The target is the eukaryotic large ribosomal subunit protein uL6.

Target sequence: MIKGVTKGFQYKMRAVYAHFPINCVINPEGTQVEIRNFLGEKYIRKVEMAEGVKISTSTKQKDELILEGNDLEAVSQSAASVQQSTTVKKKDIRKFLDGIYVSEKTTVIQED

Starting binder: SVARRLLRYFRRESRRYPYSPEFYERMIRRIRREVRRVSKEDIDFGYDLVYRIRNEEGDVDQLFDRLYIFIRLLLEQLAQ

The predicted pose of the binder on its target:
Amino acid sequence: MIKGVTKGFQYKMRAVYAHFPINCVINPEGTQVEIRNFLGEKYIRKVEMAEGVKISTSTKQKDELILEGNDLEAVSQSAASVQQSTTVKKKDIRKFLDGIYVSEKTTVIQED
Amino acid sequence: SVARRLLRYFRRESRRYPYSPEFYERMIRRIRREVRRVSKEDIDFGYDLVYRIRNEEGDVDQLFDRLYIFIRLLLEQLAQ
């Protein structure tokens, strides 16, 4: 019997803010995140995960989101979608720092 | 480039010293010294975050996260 090796990919993201804490609400399936209270705004940003990607909140680190999947492109694209949902302008980082950013990328090898 | 080299160094070393205001202050000083086109306003903003951390002004964990993200984005911008 040939043993399989599965690569898992984990991206950690951190929400940073000055005055308005960013509230991230994840559906039970881990396939959608709602980003609330960004810059105090009332409307809700909804971001869908790519196929096979699960998003969750960290139990150990405040303001941290965890994205996991076995397809690197899918995990990377899902993280980019989350980060871009709060990206407005990039020229003056002092004024537009609030957002959700990738902080760590990890490859996990799992044996079936 | 100098900024790209500093970015690689910063990403590596911040994992070892994520909660050291001394590390971040040293990084800001290196950026000021080694990257000609960095603005005084960006340097001052970084030092202000370090100052707030040292004086425990508000949510210190968030201040560290903001400082890390600020320096990373600054170096990315300077590396272009």
């Amino acid at each position: 019997m040939i043993k399989g090796v599965t690569k898992g990919f984990q991206y950690k993201m951190r929400a940073v803010y000055a005055h308005f804490p960013i509230n991230c609400v994840i559906n039970p399936e881990g396939t959608q995140v709602e980003i609330r209270n960004f810059l105090g705004e009332k409307y809700i940003r909804k971001v869908e995960m790519a196929e096979g990607v699960k998003i969750s909140t960290s139990t150990k680190q405040k303001d941290e989101l965890i994205l996991e999947g076995n397809d690197l492109e899918a995990v990377s694209q899902s993280a980019a979608s989350v980060q871009q949902s709060t990206t407005v302008k990039k020229k003056d980082i002092r004024k537009f720092l609030d957002g959700i950013y990738v902080s760590e990328k990890t490859t996990v090898i799992q044996e079936d | 480039s100098v900024a790209r080299r500093l970015l690689r160094y910063f990403r590596r070393e911040s994992r070892r010293y994520p909660y050291s205001p001394e590390f971040y202050e040293r990084m800001i000083r290196r950026i000021r010294r080694e990257v000609r086109r960095v603005s005084k306003e960006d340097i001052d903003f970084g030092y202000d975050l370090v100052y707030r951390i040292r004086n425990e002004e508000g949510d210190v964990d968030q201040l560290f996260d903001r400082l890390y993200i600020f320096i990373r984005l600054l170096l990315e911008q300077l590396a272009q």

Nothing here is measured in a lab: every structure and every outcome is a computer prediction.

The first variant combines E to I at binder position 41 with D to E at position 65, and it scores far below the starting design. In the starting binder, E41 on helix 3 only grazes the target's R94, while D65 on helix 4 forms a salt bridge with the target's R14. The variant cannot be placed reliably on the target. Either the lost charge at 41 or the longer acid at 65 could be responsible.

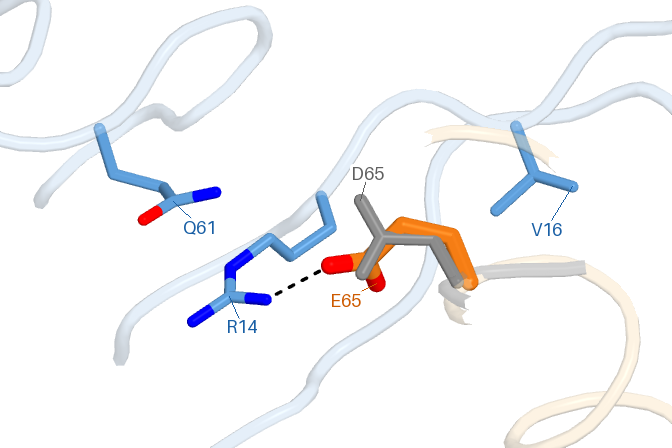
D to E at position 65 near the target's R14, V16 and Q61, with the old side chain gray, the new one orange and target residues blue. Here and below, any dashes link polar atoms that lie close in one sampled model; the text follows the consensus of the predictions, so the two can differ.

R to Q at position 72, on helix 4, is predicted to be advantageous. Both side chains hydrogen-bond to the backbone of the target's V102, so that bond does not need a positive charge. Elsewhere, the binder's R15 gains a salt bridge with the target's E104, and its Y68 now touches the target's R14 and bonds to the S103 backbone, although its I69 loses contact with L97. The shorter glutamine may let the binder settle better against this strand. This becomes the best design so far.

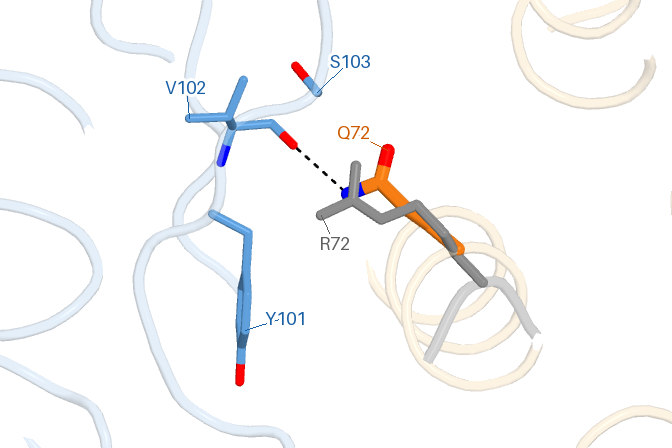
R to Q at position 72, with the target's Y101, V102 and S103.

With Q to R at position 62, the binder is far less likely to bind, by the model. Q62, on helix 4, hydrogen-bonds to the target's D63 and to the backbone of A15 and Y17, while resting against V16 and Y17. With arginine, no dependable binding arrangement emerges. An amide can both donate and accept hydrogen bonds, and a longer side chain that only donates probably cannot reproduce this network.

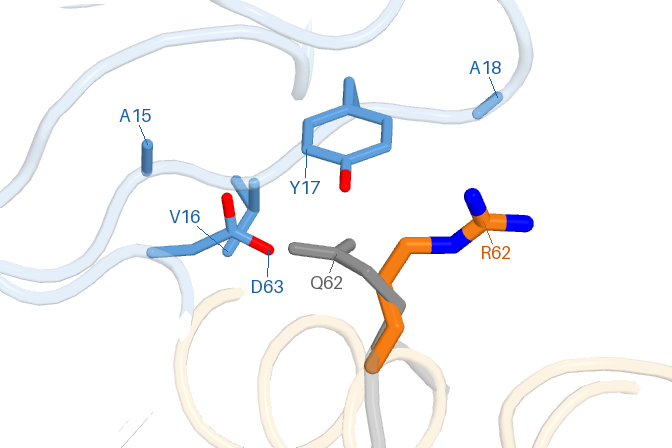
Q to R at position 62, beside the target's A15 to A18 and D63.

R to K at position 66 underperforms badly in silico, despite keeping the charge. R66 lies on helix 4 against the target's V16 and A18, and the lysine variant has no trustworthy placement. Arginine's broad, flat end may cover this nonpolar patch in a way that lysine cannot.

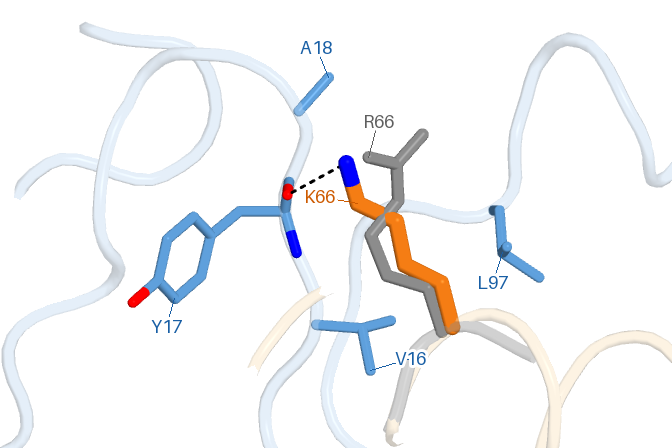
R to K at position 66, with the target's V16, Y17, A18 and L97.

Replacing L with Y at position 73 is predicted to weaken binding. The leucine, on helix 4, nestles against the target's I93 and Y101, whereas tyrosine keeps only the I93 contact. A rigid ring seems to fit this spot less well than leucine does.

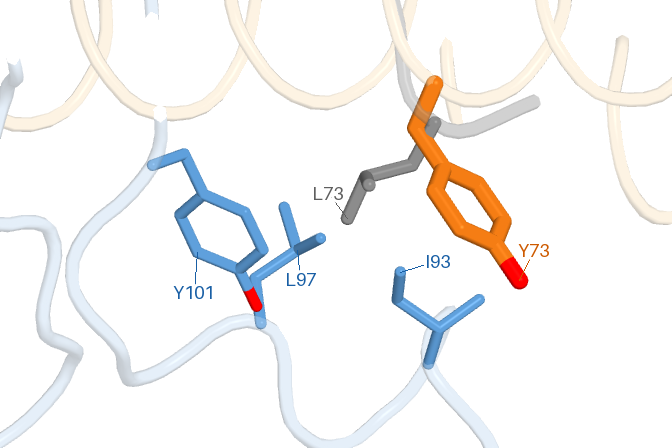
L to Y at position 73, near the target's I93, L97 and Y101.

D to S at position 65 outperforms the best design so far in silico, and is kept. The aspartate leans on the target's R14, forms a salt bridge with it and hydrogen-bonds to Q61. Serine makes just a hydrogen bond to R14, so the contacts alone do not explain the gain. Possibly a small neutral group is easier to bury here than an acid.

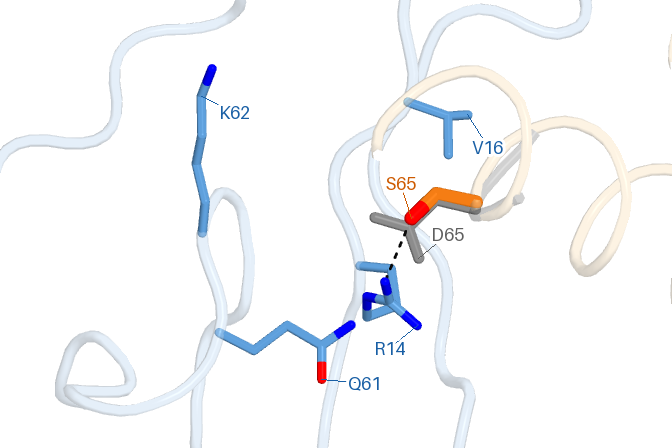
D to S at position 65, among the target's R14, V16, Q61 and K62.

A variant with Q to Y at position 72 is predicted to bind much worse. The hydrogen bond to the target's V102 backbone disappears, and tyrosine finds no lasting partner. The binder's I69 also shifts from V16 to L97, and its R11 ends up near the target's similarly charged K105. Arginine and glutamine both reach the backbone with flexible side chains, which a stiff ring apparently cannot imitate.

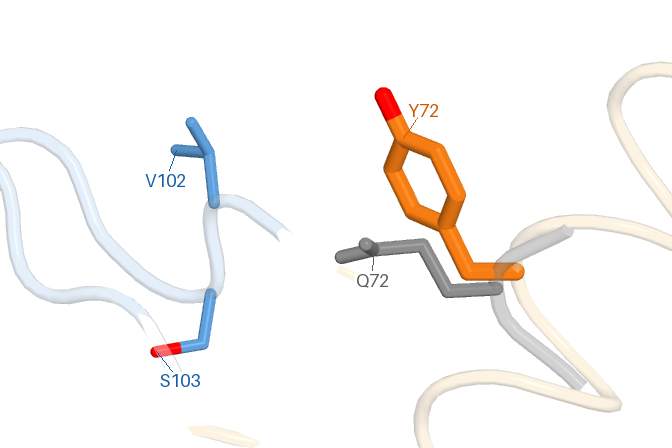
Q to Y at position 72, beside the target's V102 and S103.

I to Q at position 69 is predicted to be severely damaging. From helix 4, the isoleucine touches both V16 and Y101 of the target, linking two strands. With glutamine, the binder's position becomes uncertain, plausibly because a polar amide is a poor partner for this hydrophobic surface.

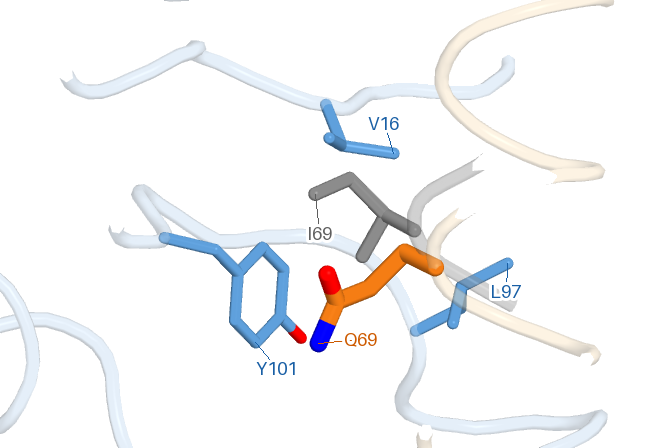
I to Q at position 69, with the target's V16, L97 and Y101.

Two replacements on helix 3, D to Q at position 42 and F to W at position 45, together score far below the best design so far. Both original residues hold the target's R94, D42 through a salt bridge and F45 by lying against it. The variant yields no credible complex. It removes a charge and enlarges a ring at once, so the blame cannot be divided.

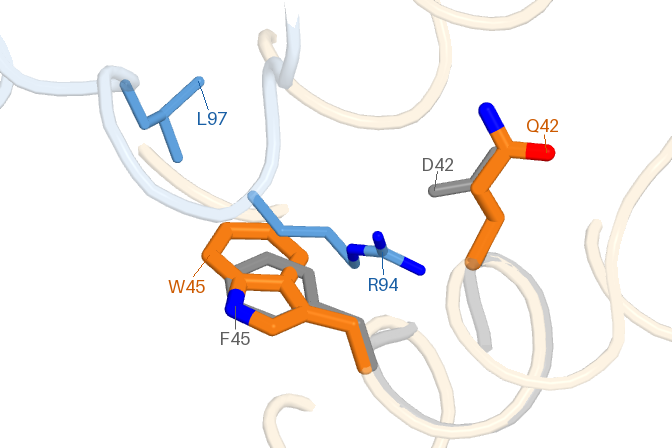
D to Q at position 42 and F to W at position 45, laid onto the earlier design's pose, with the target's R94 and L97.

Pairing E to G at position 56 with Y to F at position 68 gives a variant that is predicted to bind better, and both replacements carry forward. Position 56 sits in a loop and makes no consistent target contact with either residue. On helix 4, F68 still rests against the target's S103 but gives up tyrosine's hydrogen bond to its backbone. The contacts do not account for the gain, which could come from either replacement or both.

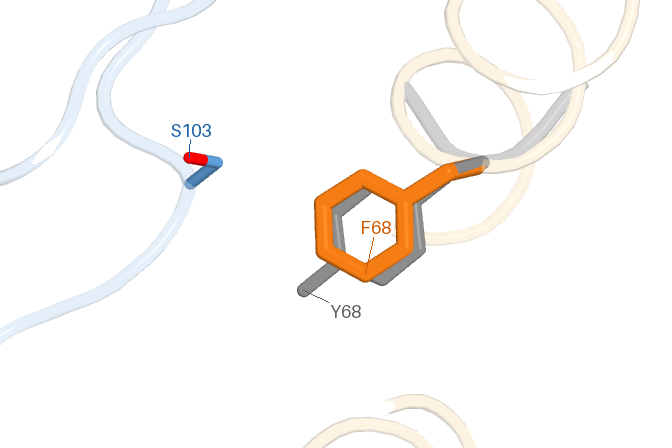
Y to F at position 68, next to the target's S103.

R to I at position 66 together with F to S at position 70 underperforms by a wide margin in silico. In the best design so far, R66 covers the target's V16, A18 and L97, and F70, one helical turn along, covers I93 and L97. The variant has no reliable docked position. Both side chains shrink, which may leave this hydrophobic patch poorly covered, though their separate effects are unknown.

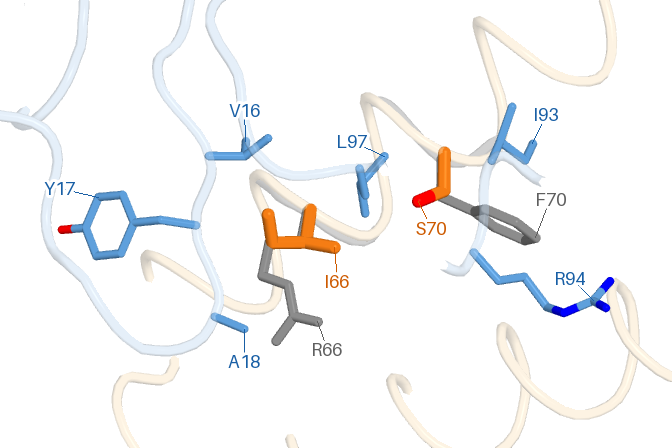
R to I at position 66 and F to S at position 70, laid onto the earlier design's pose, with the target's V16 to A18, I93, R94 and L97.

S to Q at position 65 makes binding much less likely, by the model. Glutamine touches the target's R14 but lacks serine's hydrogen bond, and the binder's Q62 loses its contact with V16. The site appears to suit short side chains: serine and aspartate fare better, while glutamine and the earlier glutamate-containing variant fare badly.

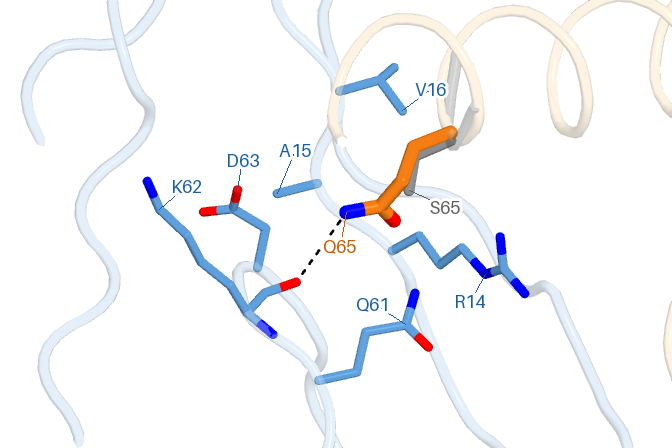
S to Q at position 65, with the target's R14 to V16 and Q61 to D63.

The variant with Q to I at position 62 scores far below the best design so far, and its placement on the target is unresolved. An isoleucine side chain cannot make any of glutamine's hydrogen bonds to the target's A15, Y17 and D63. Taken with the arginine result, this suggests that the position needs both glutamine's size and its bonding pattern.

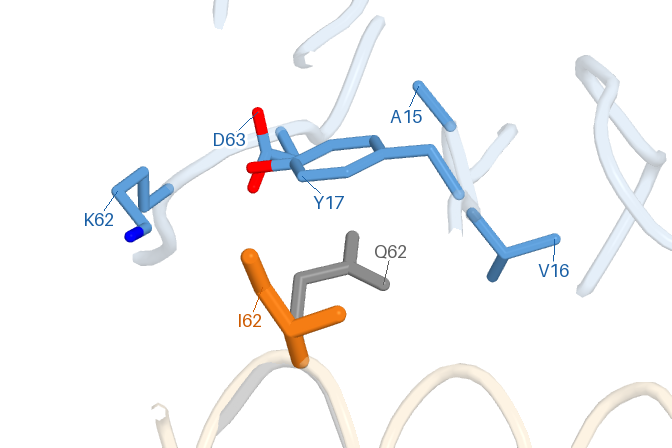
Q to I at position 62, laid onto the earlier design's pose, with the target's A15 to Y17, K62 and D63.

D to E at position 59 plus L to I at position 73 is predicted to bind worse. The binder's loop residue D59 forms a salt bridge with the target's K62, whereas glutamate only brushes K62 and Y17. At 73, isoleucine keeps leucine's contact with Y101 and adds I93. The lost salt bridge is a plausible cause, but the altered shape at 73 could also contribute.

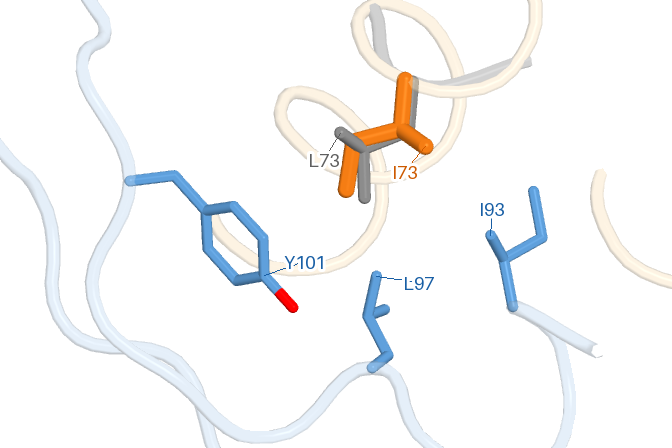
L to I at position 73, near the target's I93, L97 and Y101.

Q to E at position 77 is predicted to be tolerated, with essentially no change, and is not kept. Either residue, near the end of helix 4, only skims the target's I93, so the added charge probably has little to help or disturb.

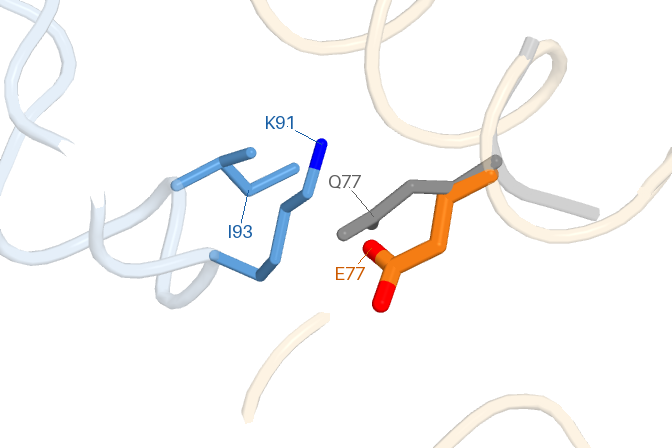
Q to E at position 77, with the target's K91 and I93.

Combining F to L at position 45 with I to M at position 69 is predicted to be highly damaging. F45 normally lies against the target's R94, and I69 against V16 and Y101, but this variant finds no convincing fit. Both new residues are hydrophobic, which suggests that shape matters too at one or both positions.

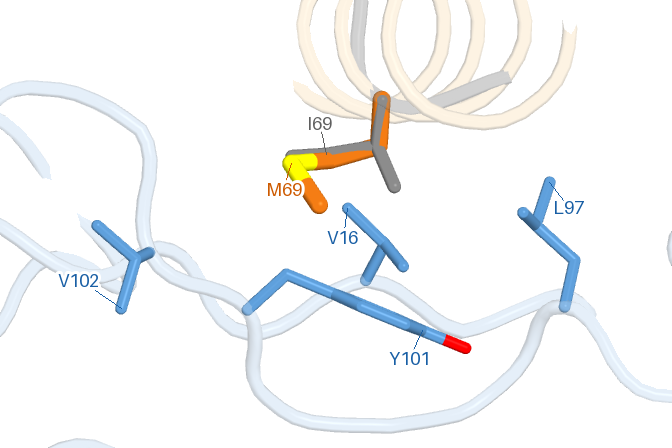
I to M at position 69, laid onto the earlier design's pose, with the target's V16, L97, Y101 and V102.

R to D at position 66 underperforms heavily in silico, leaving the binder without a well-defined position. A short acid is unlikely to span the target's V16, A18 and L97 as arginine does. Since lysine also fares badly, arginine's shape and reach probably matter beyond its charge.

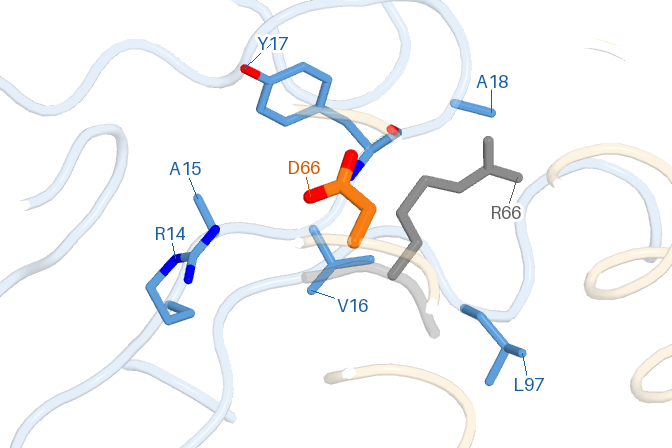
R to D at position 66, with the target's R14 to A18 and L97.

F to H at position 68 scores below the best design so far. Histidine makes only slight contact with the target's S103, and a new hydrogen bond from the binder's Y19 to the target's Q61 does not compensate. The smaller, more polar ring seems to cover this spot less well than phenylalanine.

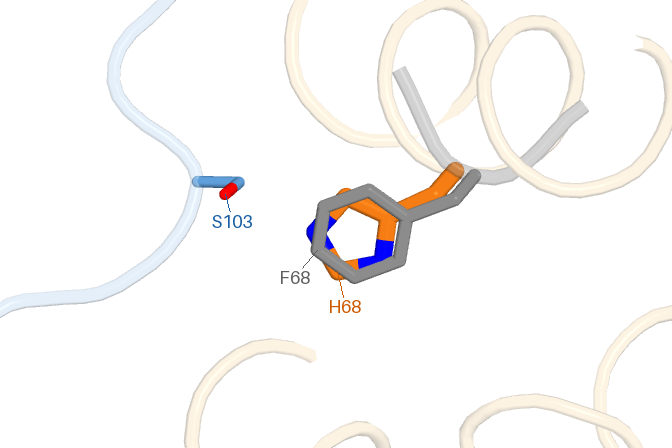
F to H at position 68, next to the target's S103.

The best design overall carries four replacements: E to G at position 56, D to S at position 65, Y to F at position 68 and R to Q at position 72. It is predicted to bind far better than the starting design, with a confidently modelled interface.

Final binder: SVARRLLRYFRRESRRYPYSPEFYERMIRRIRREVRRVSKEDIDFGYDLVYRIRNGEGDVDQLFSRLFIFIQLLLEQLAQ

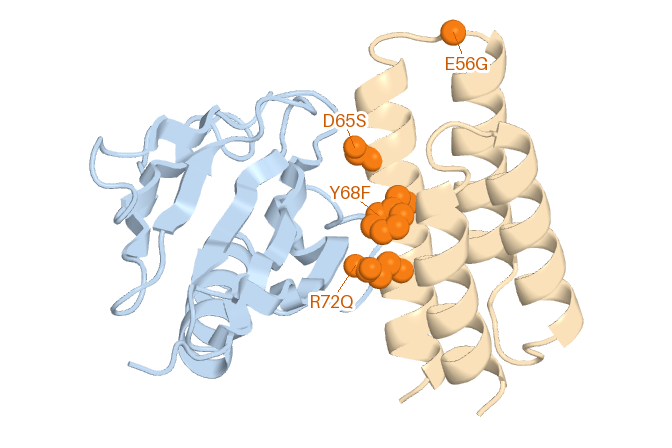
The final complex, with the target pale blue, the binder pale orange and the side chains that differ from the start as orange spheres.

The predictions favor a binder whose helix 4 carries most of the interface. Its polar positions do best with glutamine at 62 for the target's A15, Y17 and D63, a small serine at 65 for R14, and glutamine at 72 for the V102 backbone. Between them, R66, I69, F70 and L73 cover the nonpolar surface formed by the target's V16, A18, I93, L97 and Y101, while F68 rests against S103. Around the edges, the binder's D42 and F45 hold R94, D59 pairs with K62, and R15 pairs with E104, though none of these is tested alone.

The model disfavors arginine or isoleucine at 62, longer side chains at 65, lysine or aspartate at 66, histidine at 68, a polar amide at 69, and tyrosine at 72 or 73. Even a chemically similar replacement can be costly at the center of this interface, whereas peripheral position 77 is predicted to accept either an amide or an acid.